Client: The target is a bacterial restriction endonuclease subunit S.

Target sequence: MVVPEGWEVVRLGDKAEIYRGGSPRPINLFLTTKSDGINWIKIGDVSPKSKFITSTQERIIPEGALYSRFVYQGDFILSNSMSFGRAYILKIDGCIHDGWLTIQKYNECFDTDFLYYTLHSKNILLQY

Starting nanobody, numbered sequentially: EVQLQESGGGLVQAGGSLRLSCAASGSIPSIRVMGWYRQAPGKQREVVAVITSRKKAFYVDSVKGRFTISRDNAKNTVYLQMNSLKPEDTAVYYCNVAIQLGFIRIEWGKGTLVTVSS

Folding the sequences together gives this model.
Amino acid sequence: MVVPEGWEVVRLGDKAEIYRGGSPRPINLFLTTKSDGINWIKIGDVSPKSKFITSTQERIIPEGALYSRFVYQGDFILSNSMSFGRAYILKIDGCIHDGWLTIQKYNECFDTDFLYYTLHSKNILLQY
Amino acid sequence: EVQLQESGGGLVQAGGSLRLSCAASGSIPSIRVMGWYRQAPGKQREVVAVITSRKKAFYVDSVKGRFTISRDNAKNTVYLQMNSLKPEDTAVYYCNVAIQLGFIRIEWGKGTLVTVSS
Repeated sequence: MVVPEGWEVVRLGDKAEIYRGGSPRPINLFLTTKSDGINWIKIGDVSPKSKFITSTQERIIPEGALYSRFVYQGDFILSNSMSFGRAYILKIDGCIHDGWLTIQKYNECFDTDFLYYTLHSKNILLQY
Repeated sequence: EVQLQESGGGLVQAGGSLRLSCAASGSIPSIRVMGWYRQAPGKQREVVAVITSRKKAFYVDSVKGRFTISRDNAKNTVYLQMNSLKPEDTAVYYCNVAIQLGFIRIEWGKGTLVTVSS
């Protein structure tokens, strides 16, 4: 890979855990309105202006965690389809849709705000 | 392959307690979620509780406050403490694990019978 001048390659796979989300299928059988359900984190739950994800429109029953990726407060998520995408920091726990990637267990190598800046830097290429 | 071994089932009177355990063995890179399901005679298998790798636990309503799921990540073992047992808790209890292998794969144990007499 040719790296443009002033750019740096950062290999996240050696310094953090990176996973794709997953969806229980069919999702409508897992949705619940109960307040103690698991937050179901979808692309529509994010604001383009927000650094954080604080709430979700939908929840899933506990069985859904077996078929999805559970993520925790402090973890990062970003769109699976973004080539230079937006990352968000979770303020909630939940399960993520298969349109997401998550970055977990990064704090041994990265401060949270530093990683956020790095993920949004125009001079950094991320290698998974 | 992952192999699951349940233990701790048996006969107990209503109001009593049992502790189930299930150890996962074999070549296991990472277990994401562990869970307990049960199947009563003539009924479909239903989830009882699940626990994430960082020990966040979720329960179905019928067991909340009576059952506690826990896990020992070093031993790849999941436990179910069942208190205040009722005859309707009578079932074969299965443990399961969700493993990431490029896709999500669910592995099941063989089950352990719990019988709660009135």

Consultant: All structures and outcomes here are computed, not measured, with each effect judged by comparing predicted interfaces.

Client: What does S53→R + R54→S + K56→R + N96→F do to the binder?

Consultant: It is expected to hurt badly, and no reliable pose emerges. In CDR2, R54 and K56 originally form salt bridges with target D75 and D93, and S53 grazes target Y72; N96 in CDR3 rests on target L66. Losing R54's charge may matter, but this step isolates nothing.

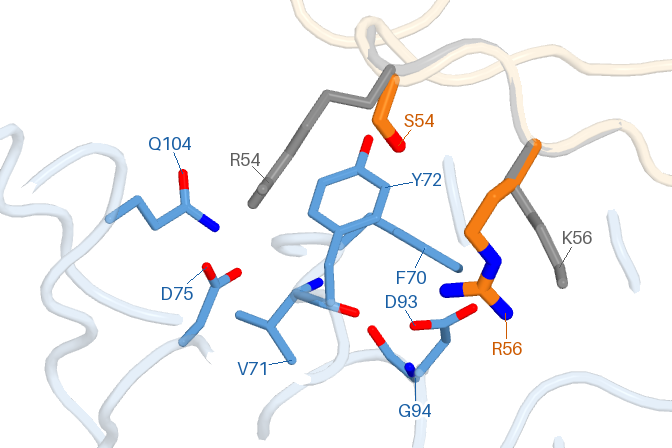
K56→R and R54→S overlaid on the earlier pose near F70, Y72, D75 and D93, with old side chains gray, new ones orange and target residues blue. Each close-up shows one of several predicted models, with close polar atoms joined by dashes; some don't hold up in repeat predictions, and the text doesn't count them.

Client: And R54→Y alone?

Consultant: It comes out far behind in the prediction, again without a trustworthy pose. Arginine lies against target Y72 while pairing with D75. Tyrosine cannot supply that positive charge, which probably anchors the loop.

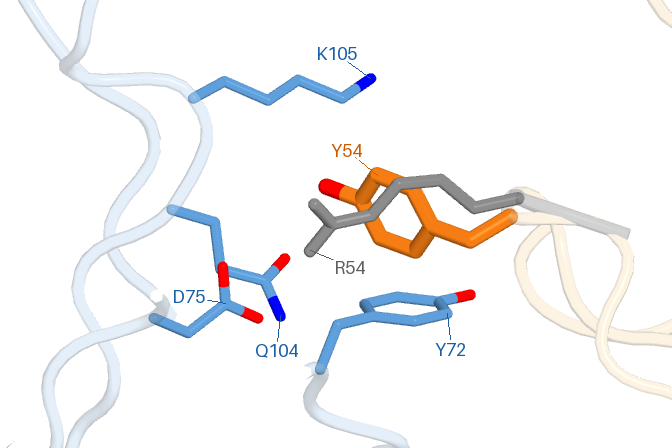
R54→Y overlaid on the earlier pose near target Y72 and D75.

Client: What about A98→V in CDR3?

Consultant: Expect it to hurt severely. Alanine sits against target L66, and valine yields no dependable pose. Branching so near the backbone might fit poorly, though the contacts cannot confirm that.

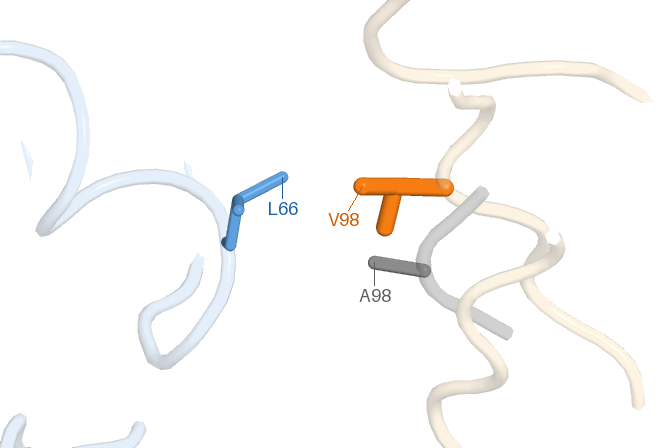
A98→V beside target L66.

Client: And A98→Q?

Consultant: That comes out ahead in the prediction and becomes the parent sequence. Glutamine hydrogen-bonds to the backbone of target A65, L66 and S68, while binder R32 lets go of S68 and R69. A slender side chain with an amide tip seems suited to reaching that backbone.

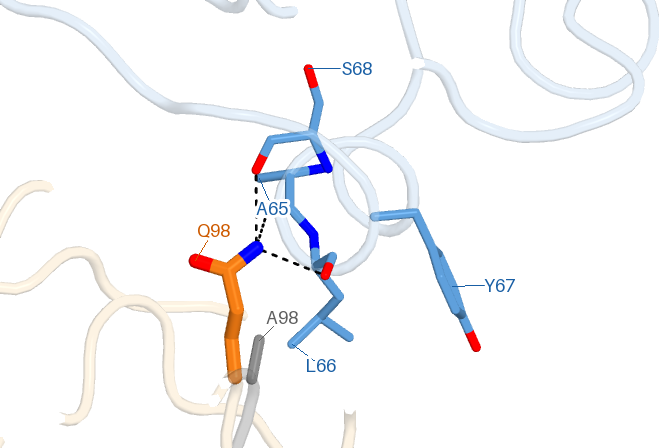
A98→Q beside target A65, L66 and S68.

Client: How does I104→F fare?

Consultant: The prediction is essentially unchanged, so isoleucine stays. The ring extends CDR3's packing from target Y67 and S68 to G22 and R69, but binder Q98 loses its bond to A65, perhaps offsetting that.

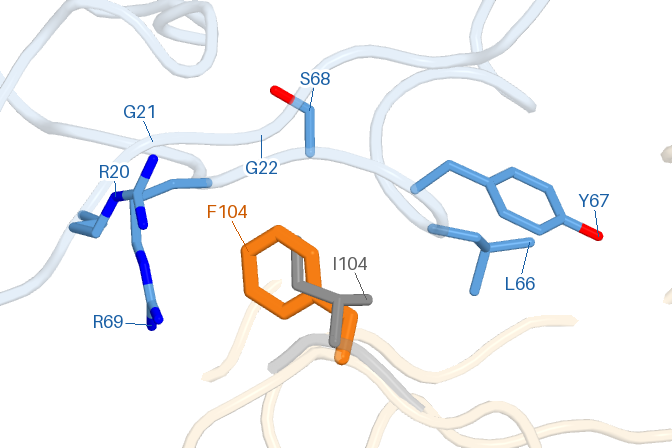
I104→F among target G22, Y67, S68 and R69.

Client: What about S53→D?

Consultant: It is expected to help, and joins the parent sequence. Serine only brushes target Y72, whereas aspartate hydrogen-bonds to it, plausibly because a carboxylate reaches farther and is a good acceptor.

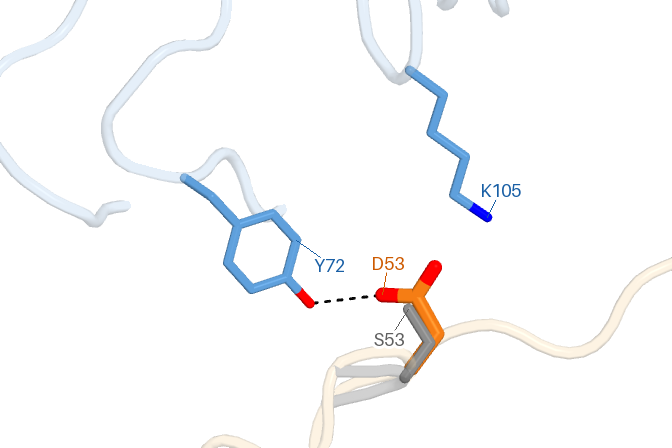
S53→D near target Y72 and K105.

Client: And F103→D?

Consultant: It comes out level and is not kept. Neither side chain at this CDR3 position touches the target consistently, which probably explains the indifference.

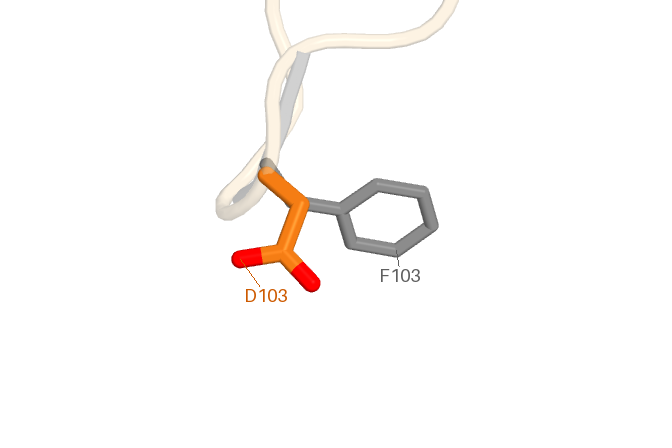
F103→D, with no target residue near enough to draw.

Client: What does V50→S do?

Consultant: It falls far behind in the prediction. Valine in CDR2 nestles against target P62 and L66; serine hardly reaches P62. Despite new packing by binder Q98 and Q100, this hydrophobic patch apparently needs a snug nonpolar partner.

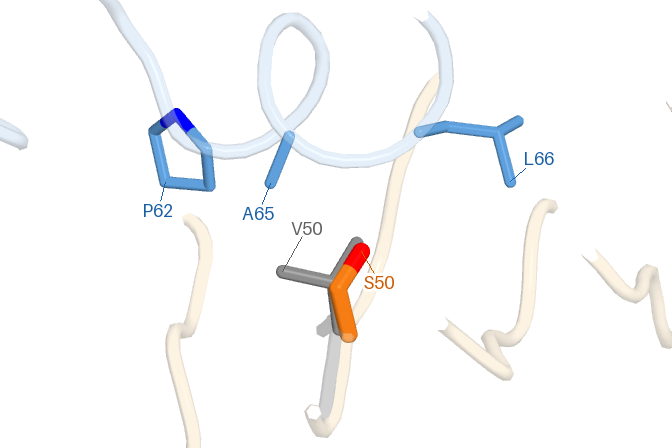
V50→S near target P62, A65 and L66.

Client: And R32→T in CDR1?

Consultant: No real change is predicted, and it is dropped. Arginine now pairs with target E17 and hydrogen-bonds to Q104, but sits near positively charged R69. Threonine merely skims R69, so attraction and repulsion may disappear together.

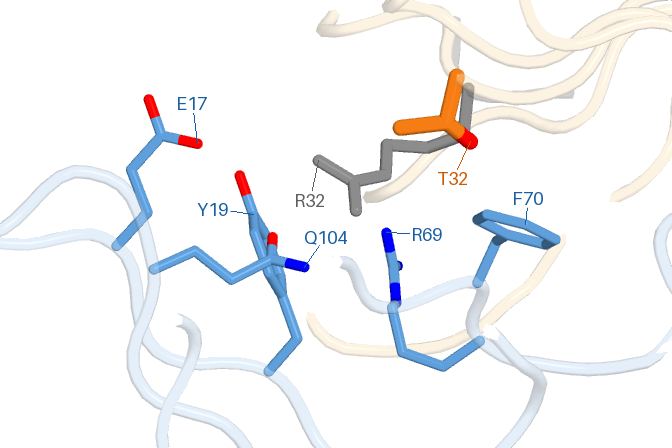
R32→T near target E17, R69 and Q104.

Client: What about R32→G + L101→V + G102→F + I106→N?

Consultant: Together they come out ahead in the prediction and form the new parent sequence. Binder positions 101 and 102 previously make no lasting contact. Now F102 packs against target I18, Y19, R20, L101 and Y128, and bonds backbone to backbone with R20. The backbones of binder V101 and F102 also bond to target R69.

N106 trades isoleucine's packing on target L66 for a bond to its backbone, still touching Y67, while G32 gives up arginine's contacts. Binder Y37 and N96 gain bonds to target Y67. The newly engaged CDR3 tip is a plausible cause, but no mutation earns individual credit.

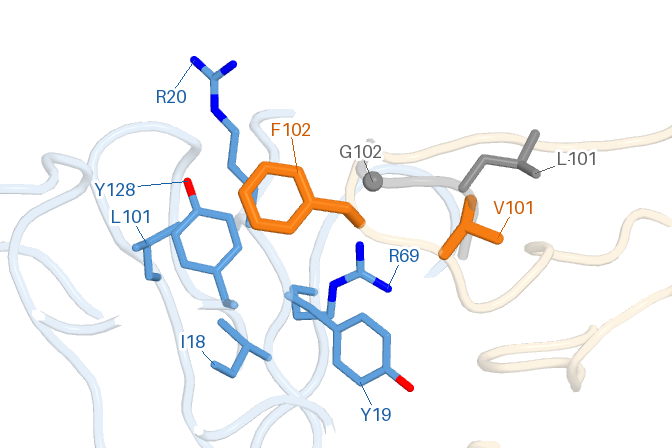
G102→F and L101→V, with the old binder overlaid on the new pose, near target I18, Y19, R20, R69, L101 and Y128.

Client: How about T52→S + R54→K + N96→F + I104→Y?

Consultant: This step is expected to hurt, so the parent sequence stands. S52 keeps threonine's contacts, but K54 loses the links to target D75 and the bond to Y72. F96 cannot hydrogen-bond to target Y67, and Y104 retains only Y67 from isoleucine's broad footprint. Framework Y37 also leaves target E63. The lost polar contacts may add up.

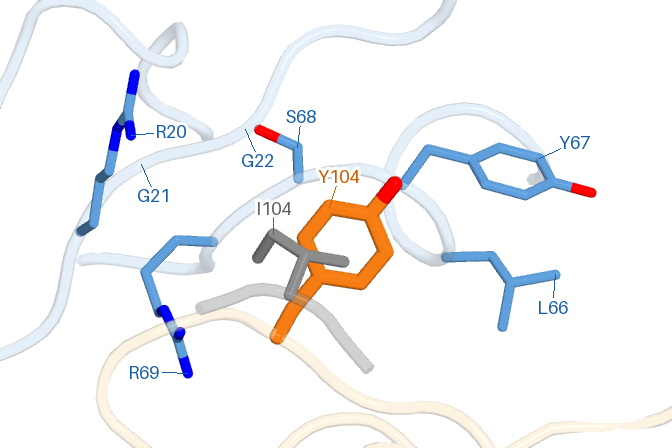
I104→Y near target G22, Y67, S68 and R69.

Client: And I104→Y by itself?

Consultant: It ties in the prediction and is not adopted. Tyrosine keeps most of isoleucine's packing and adds bonds to the backbone of target Y67 and S68. The previous setback therefore probably involves the other mutations.

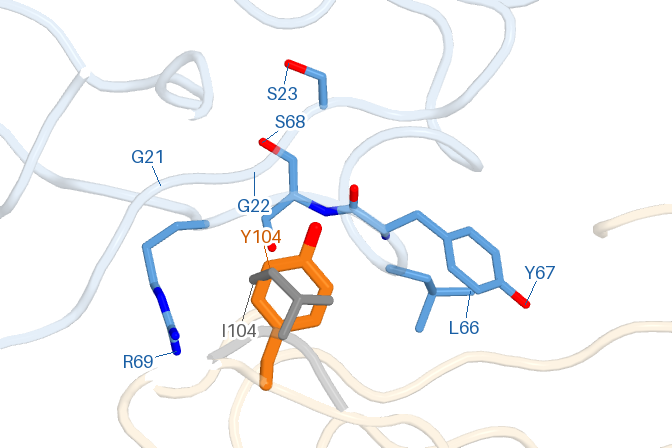
I104→Y alone, beside target G22, Y67, S68 and R69.

Client: What about K56→Y + Q100→F + V101→I + N106→T?

Consultant: They come out behind in the prediction. Y56 swaps the salt bridge with target D93 for packing on F70, Y72 and D93. F100 loses glutamine's bond to target R69, T106 scarcely meets L66, and I101 preserves its backbone bond. Hydrophobic bulk seems a poor substitute for these polar links, though blame cannot be divided.

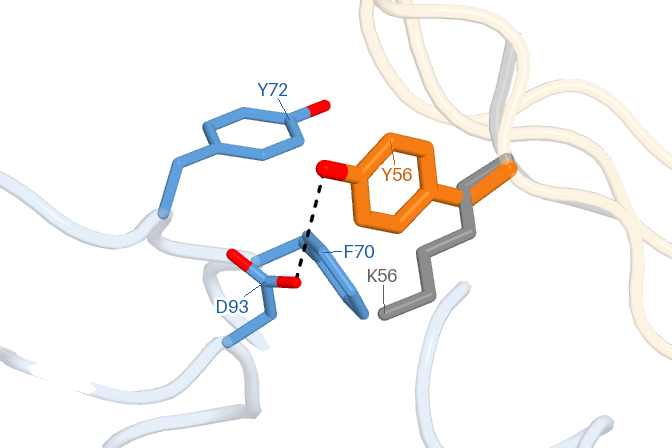
K56→Y near target F70, Y72 and D93.

Client: And G35→T + T52→I + K56→Y + I104→T?

Consultant: That is expected to hurt greatly. I52 cannot hydrogen-bond to target Y72, and the smaller T104 abandons most of isoleucine's packing. Y56 hydrogen-bonds to target D93 but lacks lysine's charge, while CDR1 position 35 stays marginal to L66. Weakening CDR2 and CDR3 together could explain it.

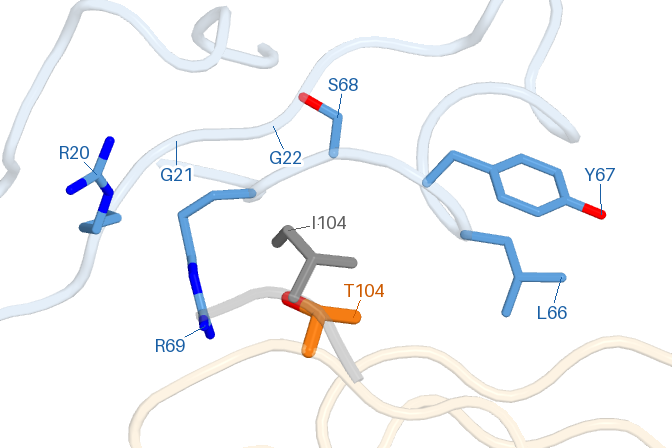
I104→T near target G22, L66, Y67 and R69.

Client: What does T52→D do?

Consultant: It lands far behind in the prediction. Aspartate keeps threonine's contact with target F70 and bond to Y72, so local contacts do not explain the drop. Farther off, binder Y37 loses its bonds to target E63 and Y67; a charge against these rings may shift the fit.

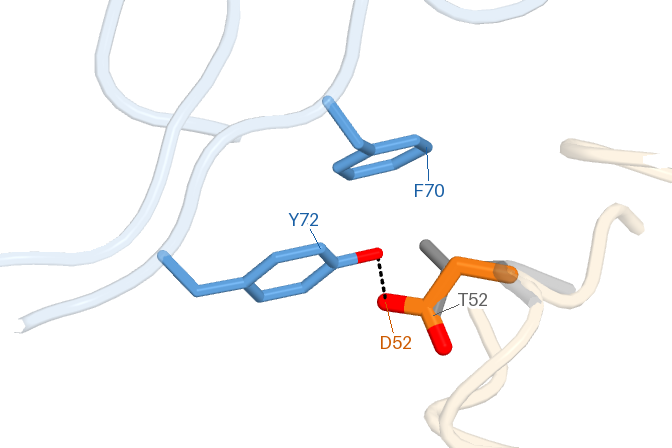
T52→D beside target F70 and Y72.

Client: How about I99→L + V101→L + F103→D + N106→T?

Consultant: The prediction holds about even, leaving the parent sequence in place. Binder position 99 stays out of contact, and 101 still bonds to target R69 through its backbone. D103 turns packing on target R20 into a salt bridge, perhaps balancing T106's lost bond to L66.

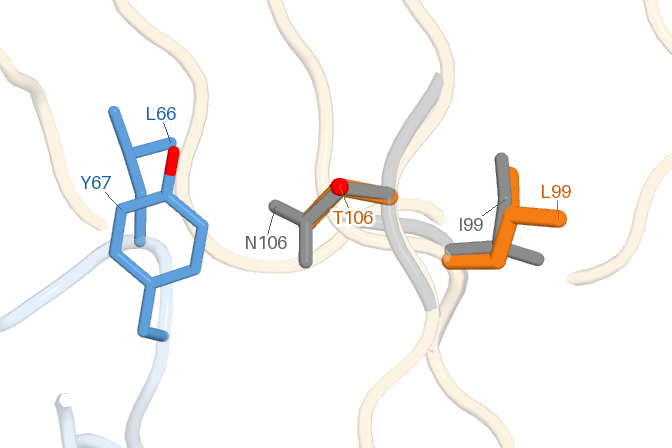
N106→T and I99→L, with target L66 and Y67.

Client: And V50→W?

Consultant: It is expected to hurt, and is not kept. Tryptophan reaches target I38, A65 and F70 and bonds to P62's backbone, but loses valine's packing on P62 and L66. Binder V33 and Y37 lose contacts too, suggesting the ring is too large.

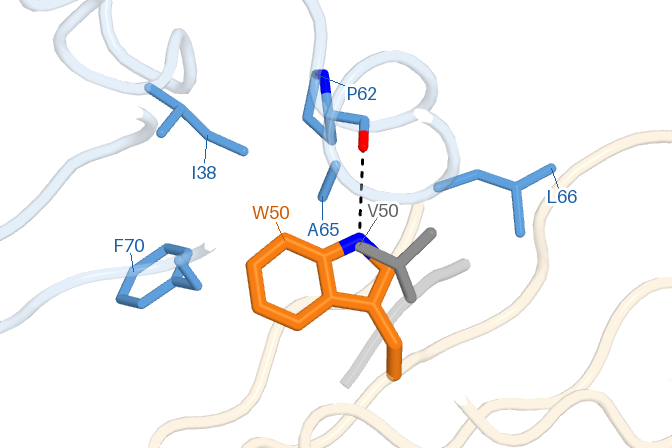
V50→W among target I38, P62, A65, L66 and F70.

Client: Which design is best overall?

Consultant: The one carrying R32→G + S53→D + A98→Q + L101→V + G102→F + I106→N. It comes out far ahead of the start in the prediction, with a confidently modelled interface.

Its sequence: EVQLQESGGGLVQAGGSLRLSCAASGSIPSIGVMGWYRQAPGKQREVVAVITDRKKAFYVDSVKGRFTISRDNAKNTVYLQMNSLKPEDTAVYYCNVQIQVFFIRNEWGKGTLVTVSS

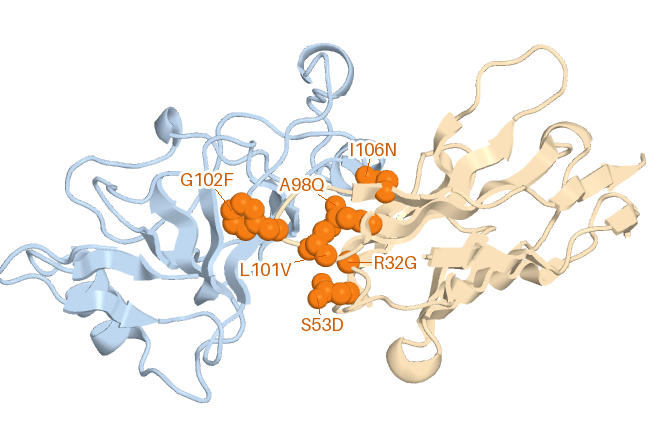
The final complex, target pale blue and binder pale orange, with changed side chains as orange spheres.

Client: So what does this target want?

Consultant: The predictions favor compact nonpolar cover over target P62 and L66, as binder V50 provides, with Y37 bonding to target E63 and Y67. Around target Y72 they favor neutral, hydrogen-bonding T52 and the acceptor D53, while R54 and K56 supply positive charges for target D75 and D93.

In CDR3, they favor Q98's amide against the target backbone and, on evidence from combined mutations only, Q100 bonding to target R69 and aromatic F102 along target I18 to R20. Binder position 104 accepts isoleucine or an aromatic ring, and 32 and 103 seem tolerant.

They disfavor serine or tryptophan at binder position 50, aspartate at 52, tyrosine at 54 and valine at 98.